The target is a MoaD/ThiS family protein from Verrucomicrobiales.

Target sequence: MVLKIILFSVLQDVAGEQQIEMEVPMCGCNVEELLQFLYGKWAELEKWDSVIRIAVEHDYVDRTFKLRDGHVVALMPPMQGG

Starting antibody Fv, numbered sequentially along each chain: VH: EVQLQESGPSLVKPSQTLSLTCSVTGDSDTSYRYSWIRKFPGNKLEYMGYITGNGSTYYHPSLKSRISITRDTSKNQYYLQLNSVTTEDTATYYCARYGDGYWGQGTSVTVSS VL: DIVLTQSPATLSVTPGDSVSLSCRASQSISFLFHWYQQKSHESPRLLIKYLPERLSGIPSRFSGSGSGTDFTLSINSVETEDFGMYFCQQVSLLPYTFGGGTKLEIK

All the structures and changes in binding described here come from computation, and none has been measured.

We begin with a heavy-chain replacement in CDR-H3, Y to G at position 98. Predicted affinity is far lower than for the starting design, which remains our reference, the best design so far. The tyrosine lies against target Y39 and G40 and makes a hydrogen bond to the backbone of target Q36. With glycine, the antibody cannot be placed reliably on the target. Losing both the ring and its hydroxyl probably removes an anchor on this helix.

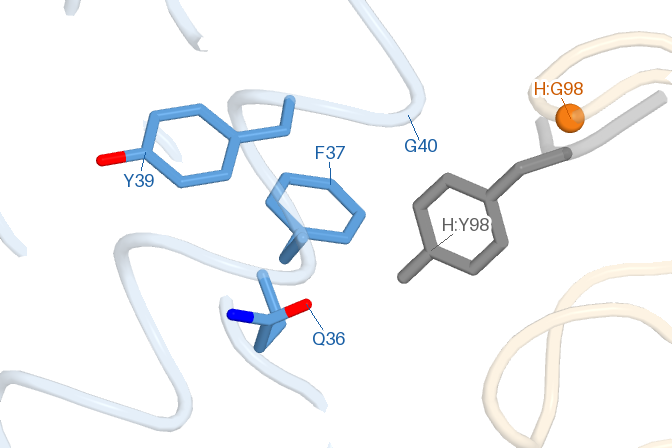
Heavy-chain Y to G at position 98 is laid onto the reference pose, with the old side chain gray, the new residue orange, and target Q36, F37, Y39 and G40 blue. Each close-up shows one of several predicted models, with close polar atoms joined by dashes; the text goes by what most predictions agree on, which may be fewer bonds.

The next step is light-chain L to D at position 51, in CDR-L2. This variant is predicted to bind more weakly, so leucine stays. The leucine only grazes target P25, yet with aspartate the binding pose becomes uncertain. A charged group is costly to take out of water, and it may be poorly suited to a place beside a nonpolar proline ring.

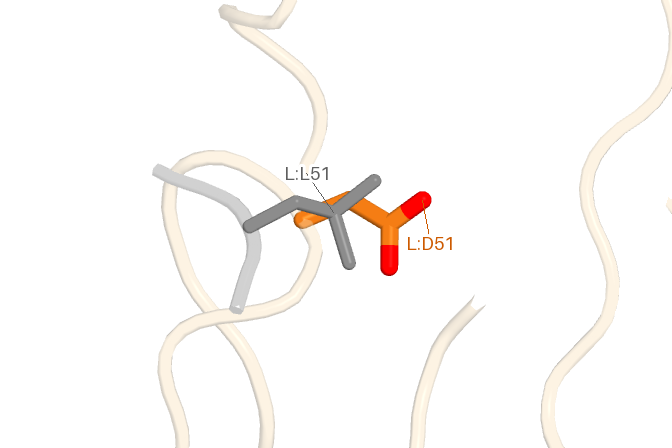
Light-chain L to D at position 51 is shown, with no target residue near enough to draw.

At the same light-chain site, we try L to M at position 51. Predicted affinity is about the same, and the reference stands. Methionine brushes target P25 much as leucine does, although light-chain F71 loses its contact with target M26. Together, these two steps suggest that the site accepts a nonpolar side chain more readily than a negative charge.

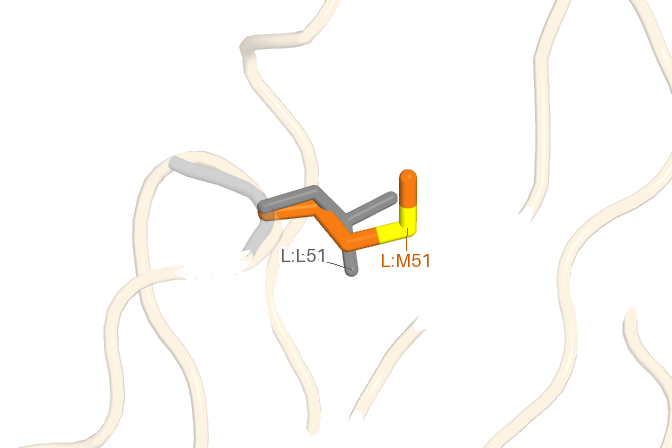
Light-chain L to M at position 51 appears with no target residue in drawing range.

In CDR-L1, the replacement is light-chain S to E at position 30. The design is predicted to bind much more weakly and is set aside. Serine sits against target C29 and hydrogen-bonds to target E33, whereas the glutamate variant has no dependable pose. A likely reason is that a longer, negatively charged side chain crowds the site and repels that target glutamate.

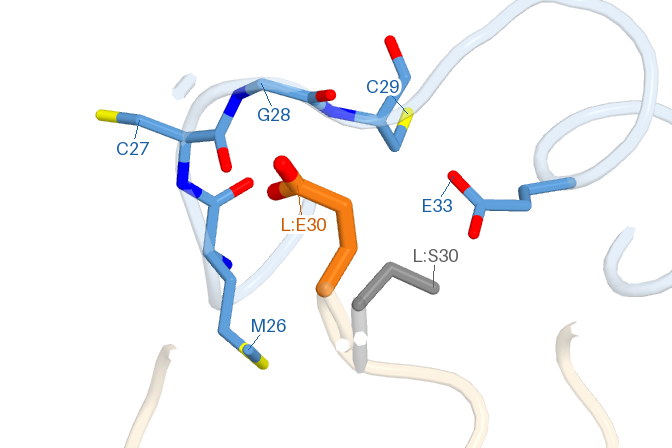
Light-chain S to E at position 30 is overlaid on the reference pose beside target M26, C27, G28, C29 and E33.

Now consider heavy-chain Y to N at position 32, in CDR-H1. Predicted affinity is much lower, so we keep the tyrosine. It rests on target A43, and with asparagine no convincing complex emerges. A small polar amide presumably cannot cover the alanine's methyl group as an aromatic ring can, and the ring may also help shape its own loop.

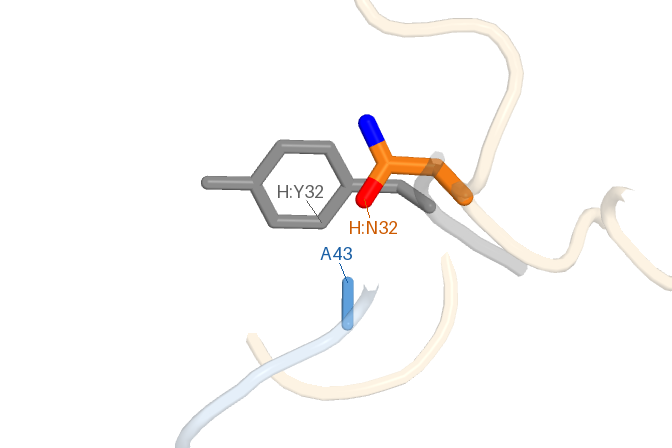
Heavy-chain Y to N at position 32 is shown beside target A43.

The following step combines two light-chain replacements, Y to W at position 50 in CDR-L2 and V to L at position 91 in CDR-L3. This design is predicted to bind more tightly and becomes the reference. The tyrosine lies against target F37, while the tryptophan in this model makes only a glancing contact with target P25. Neither valine nor leucine at position 91 touches the target consistently. These contacts do not explain the gain, and this step alone cannot assign it to either replacement.

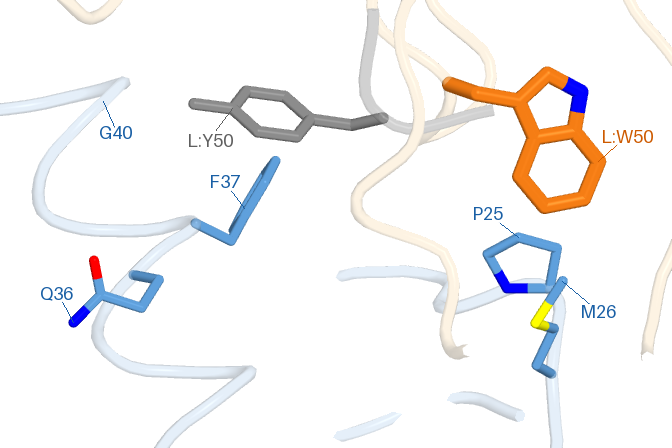
Light-chain Y to W at position 50 is shown with target P25, M26, Q36, F37 and G40.

With both carried forward, we turn to heavy-chain S to T at position 28, in CDR-H1. Predicted affinity is essentially unchanged, and serine is retained. Neither residue has a lasting contact with the target, so threonine's extra methyl group seems to have nothing there to engage.

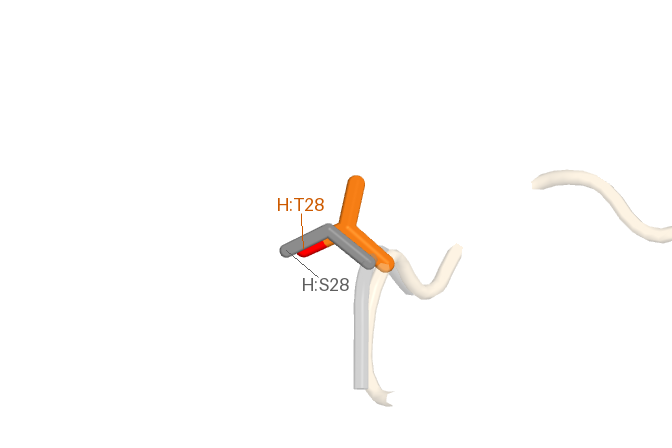
Heavy-chain S to T at position 28 is shown, with the target too distant to draw.

In CDR-H2 comes heavy-chain T to P at position 52. The variant is predicted to bind about as tightly as the reference and is not adopted. Threonine and proline both lean against target E46. Since proline has no hydroxyl, this contact may depend more on a compact shape than on hydrogen bonding.

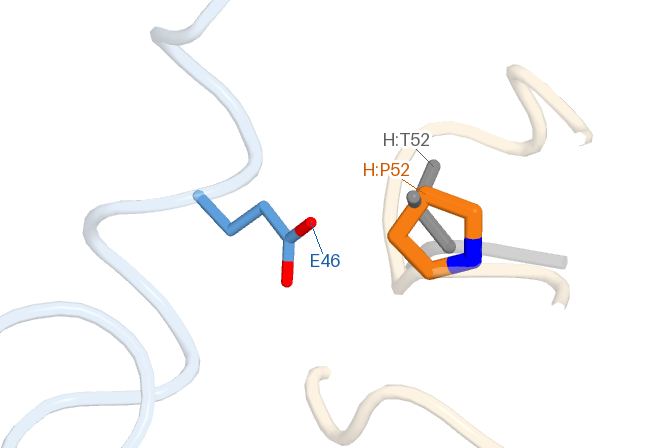
Heavy-chain T to P at position 52 appears next to target E46.

Further along that loop is heavy-chain S to N at position 56. Predicted affinity stays level, leaving the reference in place. One small polar residue replaces another, and neither settles against the target, which fits the lack of an effect.

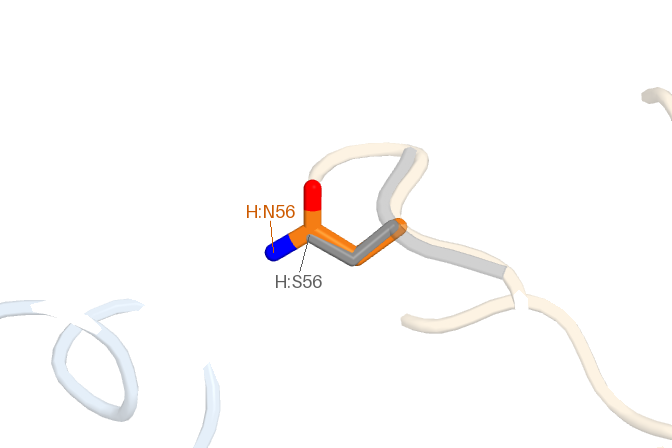
Heavy-chain S to N at position 56 is pictured with no target residue close enough to include.

The next step pairs heavy-chain Y to L at position 98 with light-chain L to F at position 32, in CDR-L1. Predicted affinity is far lower, and both are dropped. In the reference, heavy-chain Y98 engages target Q36, Y39 and G40, while light-chain L32 nestles against target E33, Q36 and F37. The variant yields no trustworthy pose. Leucine cannot supply a side-chain hydrogen bond, and phenylalanine might crowd the same target helix, but we cannot separate their effects here.

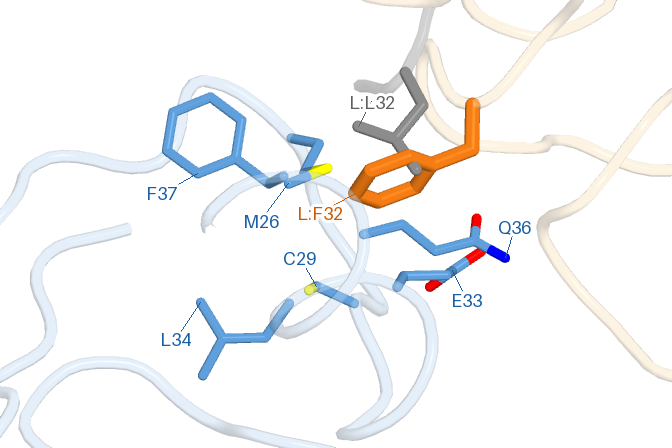
Light-chain L to F at position 32 is shown among target M26, C29, E33, L34, Q36 and F37.

Back in CDR-L3, we have light-chain L to G at position 93. Predicted affinity is higher, making this the new reference. Neither the leucine nor the glycine holds a stable contact with the target, so the contacts offer no explanation. Glycine allows backbone shapes that other residues disfavor and might let the loop sit more comfortably, but that is conjecture.

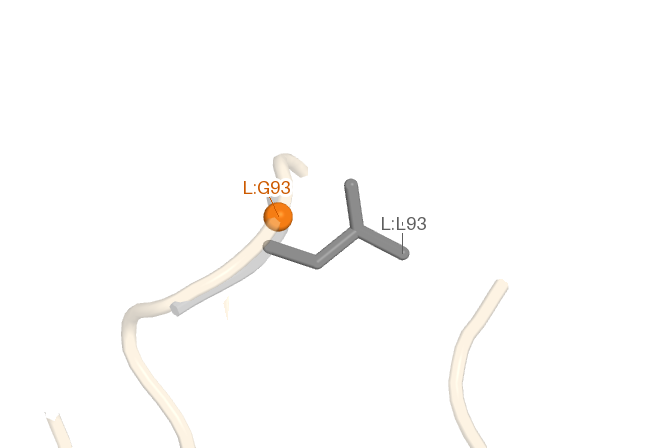
Light-chain L to G at position 93 is shown, with no target residue within drawing distance.

On that background, heavy-chain Y to L at position 98 is tried alone. The antibody is predicted to bind far more weakly, so tyrosine remains. Where the reference has a hydrogen bond to the backbone of target Q36 and contacts with target Y39 and G40, the variant has no well-defined pose. Leucine is thus enough to cause a large loss without light-chain F32. Given the glycine result too, the site appears to need tyrosine's flat ring, its hydroxyl, or both.

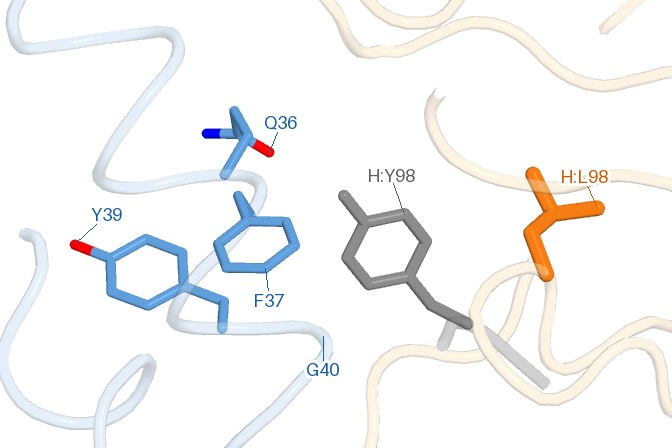
Heavy-chain Y to L at position 98 is superimposed on the reference pose near target Q36, F37, Y39 and G40.

Two heavy-chain neighbors in CDR-H1 now change together, S to K at position 31 and Y to T at position 32. The result is a much lower predicted affinity, and neither is kept. The serine touches target A43 and E44, and the tyrosine also meets A43. Lysine could in principle pair with target E44, but the complex is too uncertain to show any such interaction. The earlier asparagine replacement makes loss of the ring a plausible cause, leaving lysine's own effect unknown.

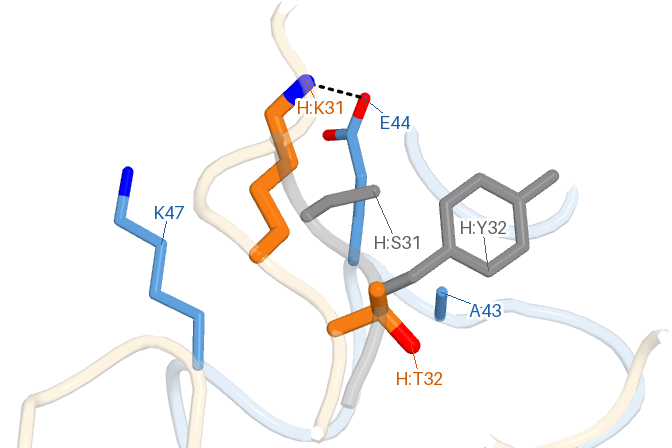
Heavy-chain S to K at position 31 and Y to T at position 32 are shown with target A43, E44 and K47.

Next is a reversal, light-chain W to Y at position 50, with light-chain L91 and G93 still present. It is predicted to bind more weakly, so tryptophan stays. In this comparison, both rings rest on target F37. With tyrosine, light-chain F31 gains a contact with target M26 and light-chain L32 with target Q36, while light-chain S92 loses its hydrogen bond to target E33. This step isolates a predicted benefit of tryptophan in this background. Its broader ring may suit the surface better, though the mixed contact changes do not settle the reason.

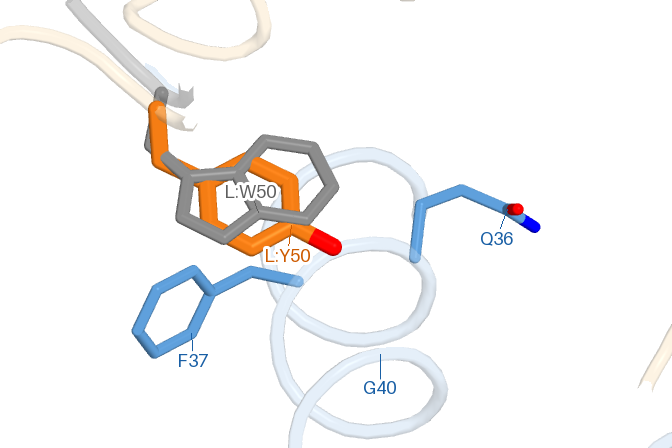
Light-chain W to Y at position 50 appears alongside target Q36, F37 and G40.

Nearby in CDR-L2, we try light-chain P to V at position 52. The variant is predicted to bind more tightly and takes over as the reference. Proline only skims target P25, whereas valine packs against it. The branched nonpolar side chain probably covers the target's ring better, and releasing proline's backbone constraint may help too.

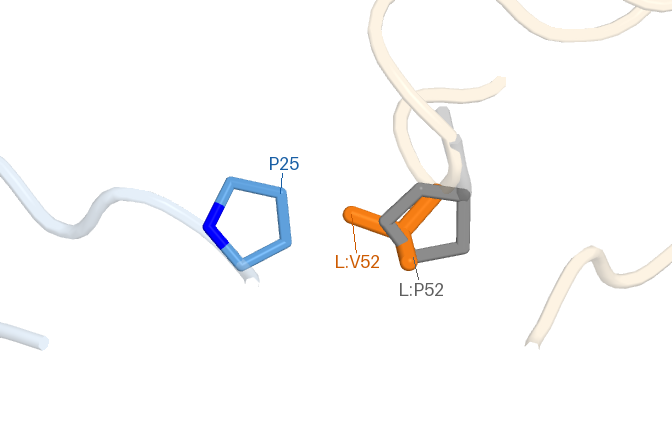
Light-chain P to V at position 52 is shown beside target P25.

The best design overall therefore carries light-chain W50, V52, L91 and G93, with the heavy chain unchanged. Its predicted affinity is far higher than that of the starting design, although confidence in the modelled interface is only moderate.

Its sequence is: VH: EVQLQESGPSLVKPSQTLSLTCSVTGDSDTSYRYSWIRKFPGNKLEYMGYITGNGSTYYHPSLKSRISITRDTSKNQYYLQLNSVTTEDTATYYCARYGDGYWGQGTSVTVSS VL: DIVLTQSPATLSVTPGDSVSLSCRASQSISFLFHWYQQKSHESPRLLIKWLVERLSGIPSRFSGSGSGTDFTLSINSVETEDFGMYFCQQLSGLPYTFGGGTKLEIK

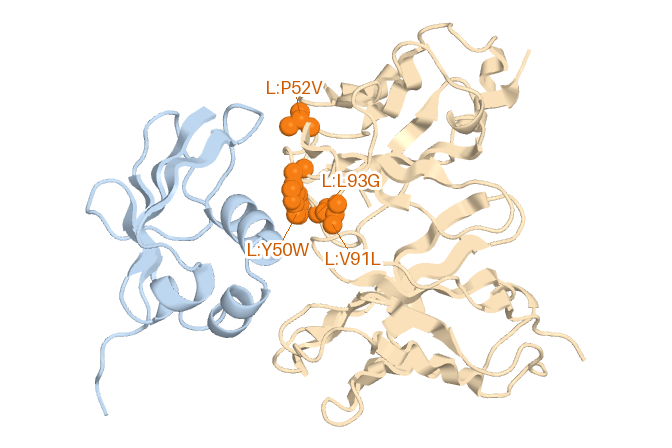
The whole final complex shows the target in pale blue and the antibody in pale orange, with side chains that differ from the start as orange spheres.

So what does this target want from a binder? The predictions favor aromatic side chains against its helical surface: heavy-chain Y98 on target Y39 and G40, with a hydrogen bond to the Q36 backbone, and heavy-chain Y32 on target A43. Heavy-chain R33 adds a hydrogen bond to target Q36 and a salt bridge to target E46, though no step tests it. Against E46, heavy-chain position 52 accepts either threonine or proline.

Around target P25 and F37, the predictions favor nonpolar cover. That means light-chain tryptophan at 50, leucine or methionine at 51 and valine at 52, alongside the retained light-chain F31 and L32. They also favor a small, uncharged serine at light-chain 30 and, for unclear reasons, glycine at light-chain 93. The separate contribution of light-chain L91 is unknown.

The predictions argue against acidic side chains at light-chain 30 or 51, and against trading heavy-chain Y32 or Y98 for smaller, nonaromatic residues. Conservative replacements at heavy-chain 28 and 56, which make no steady contact, are expected to offer little.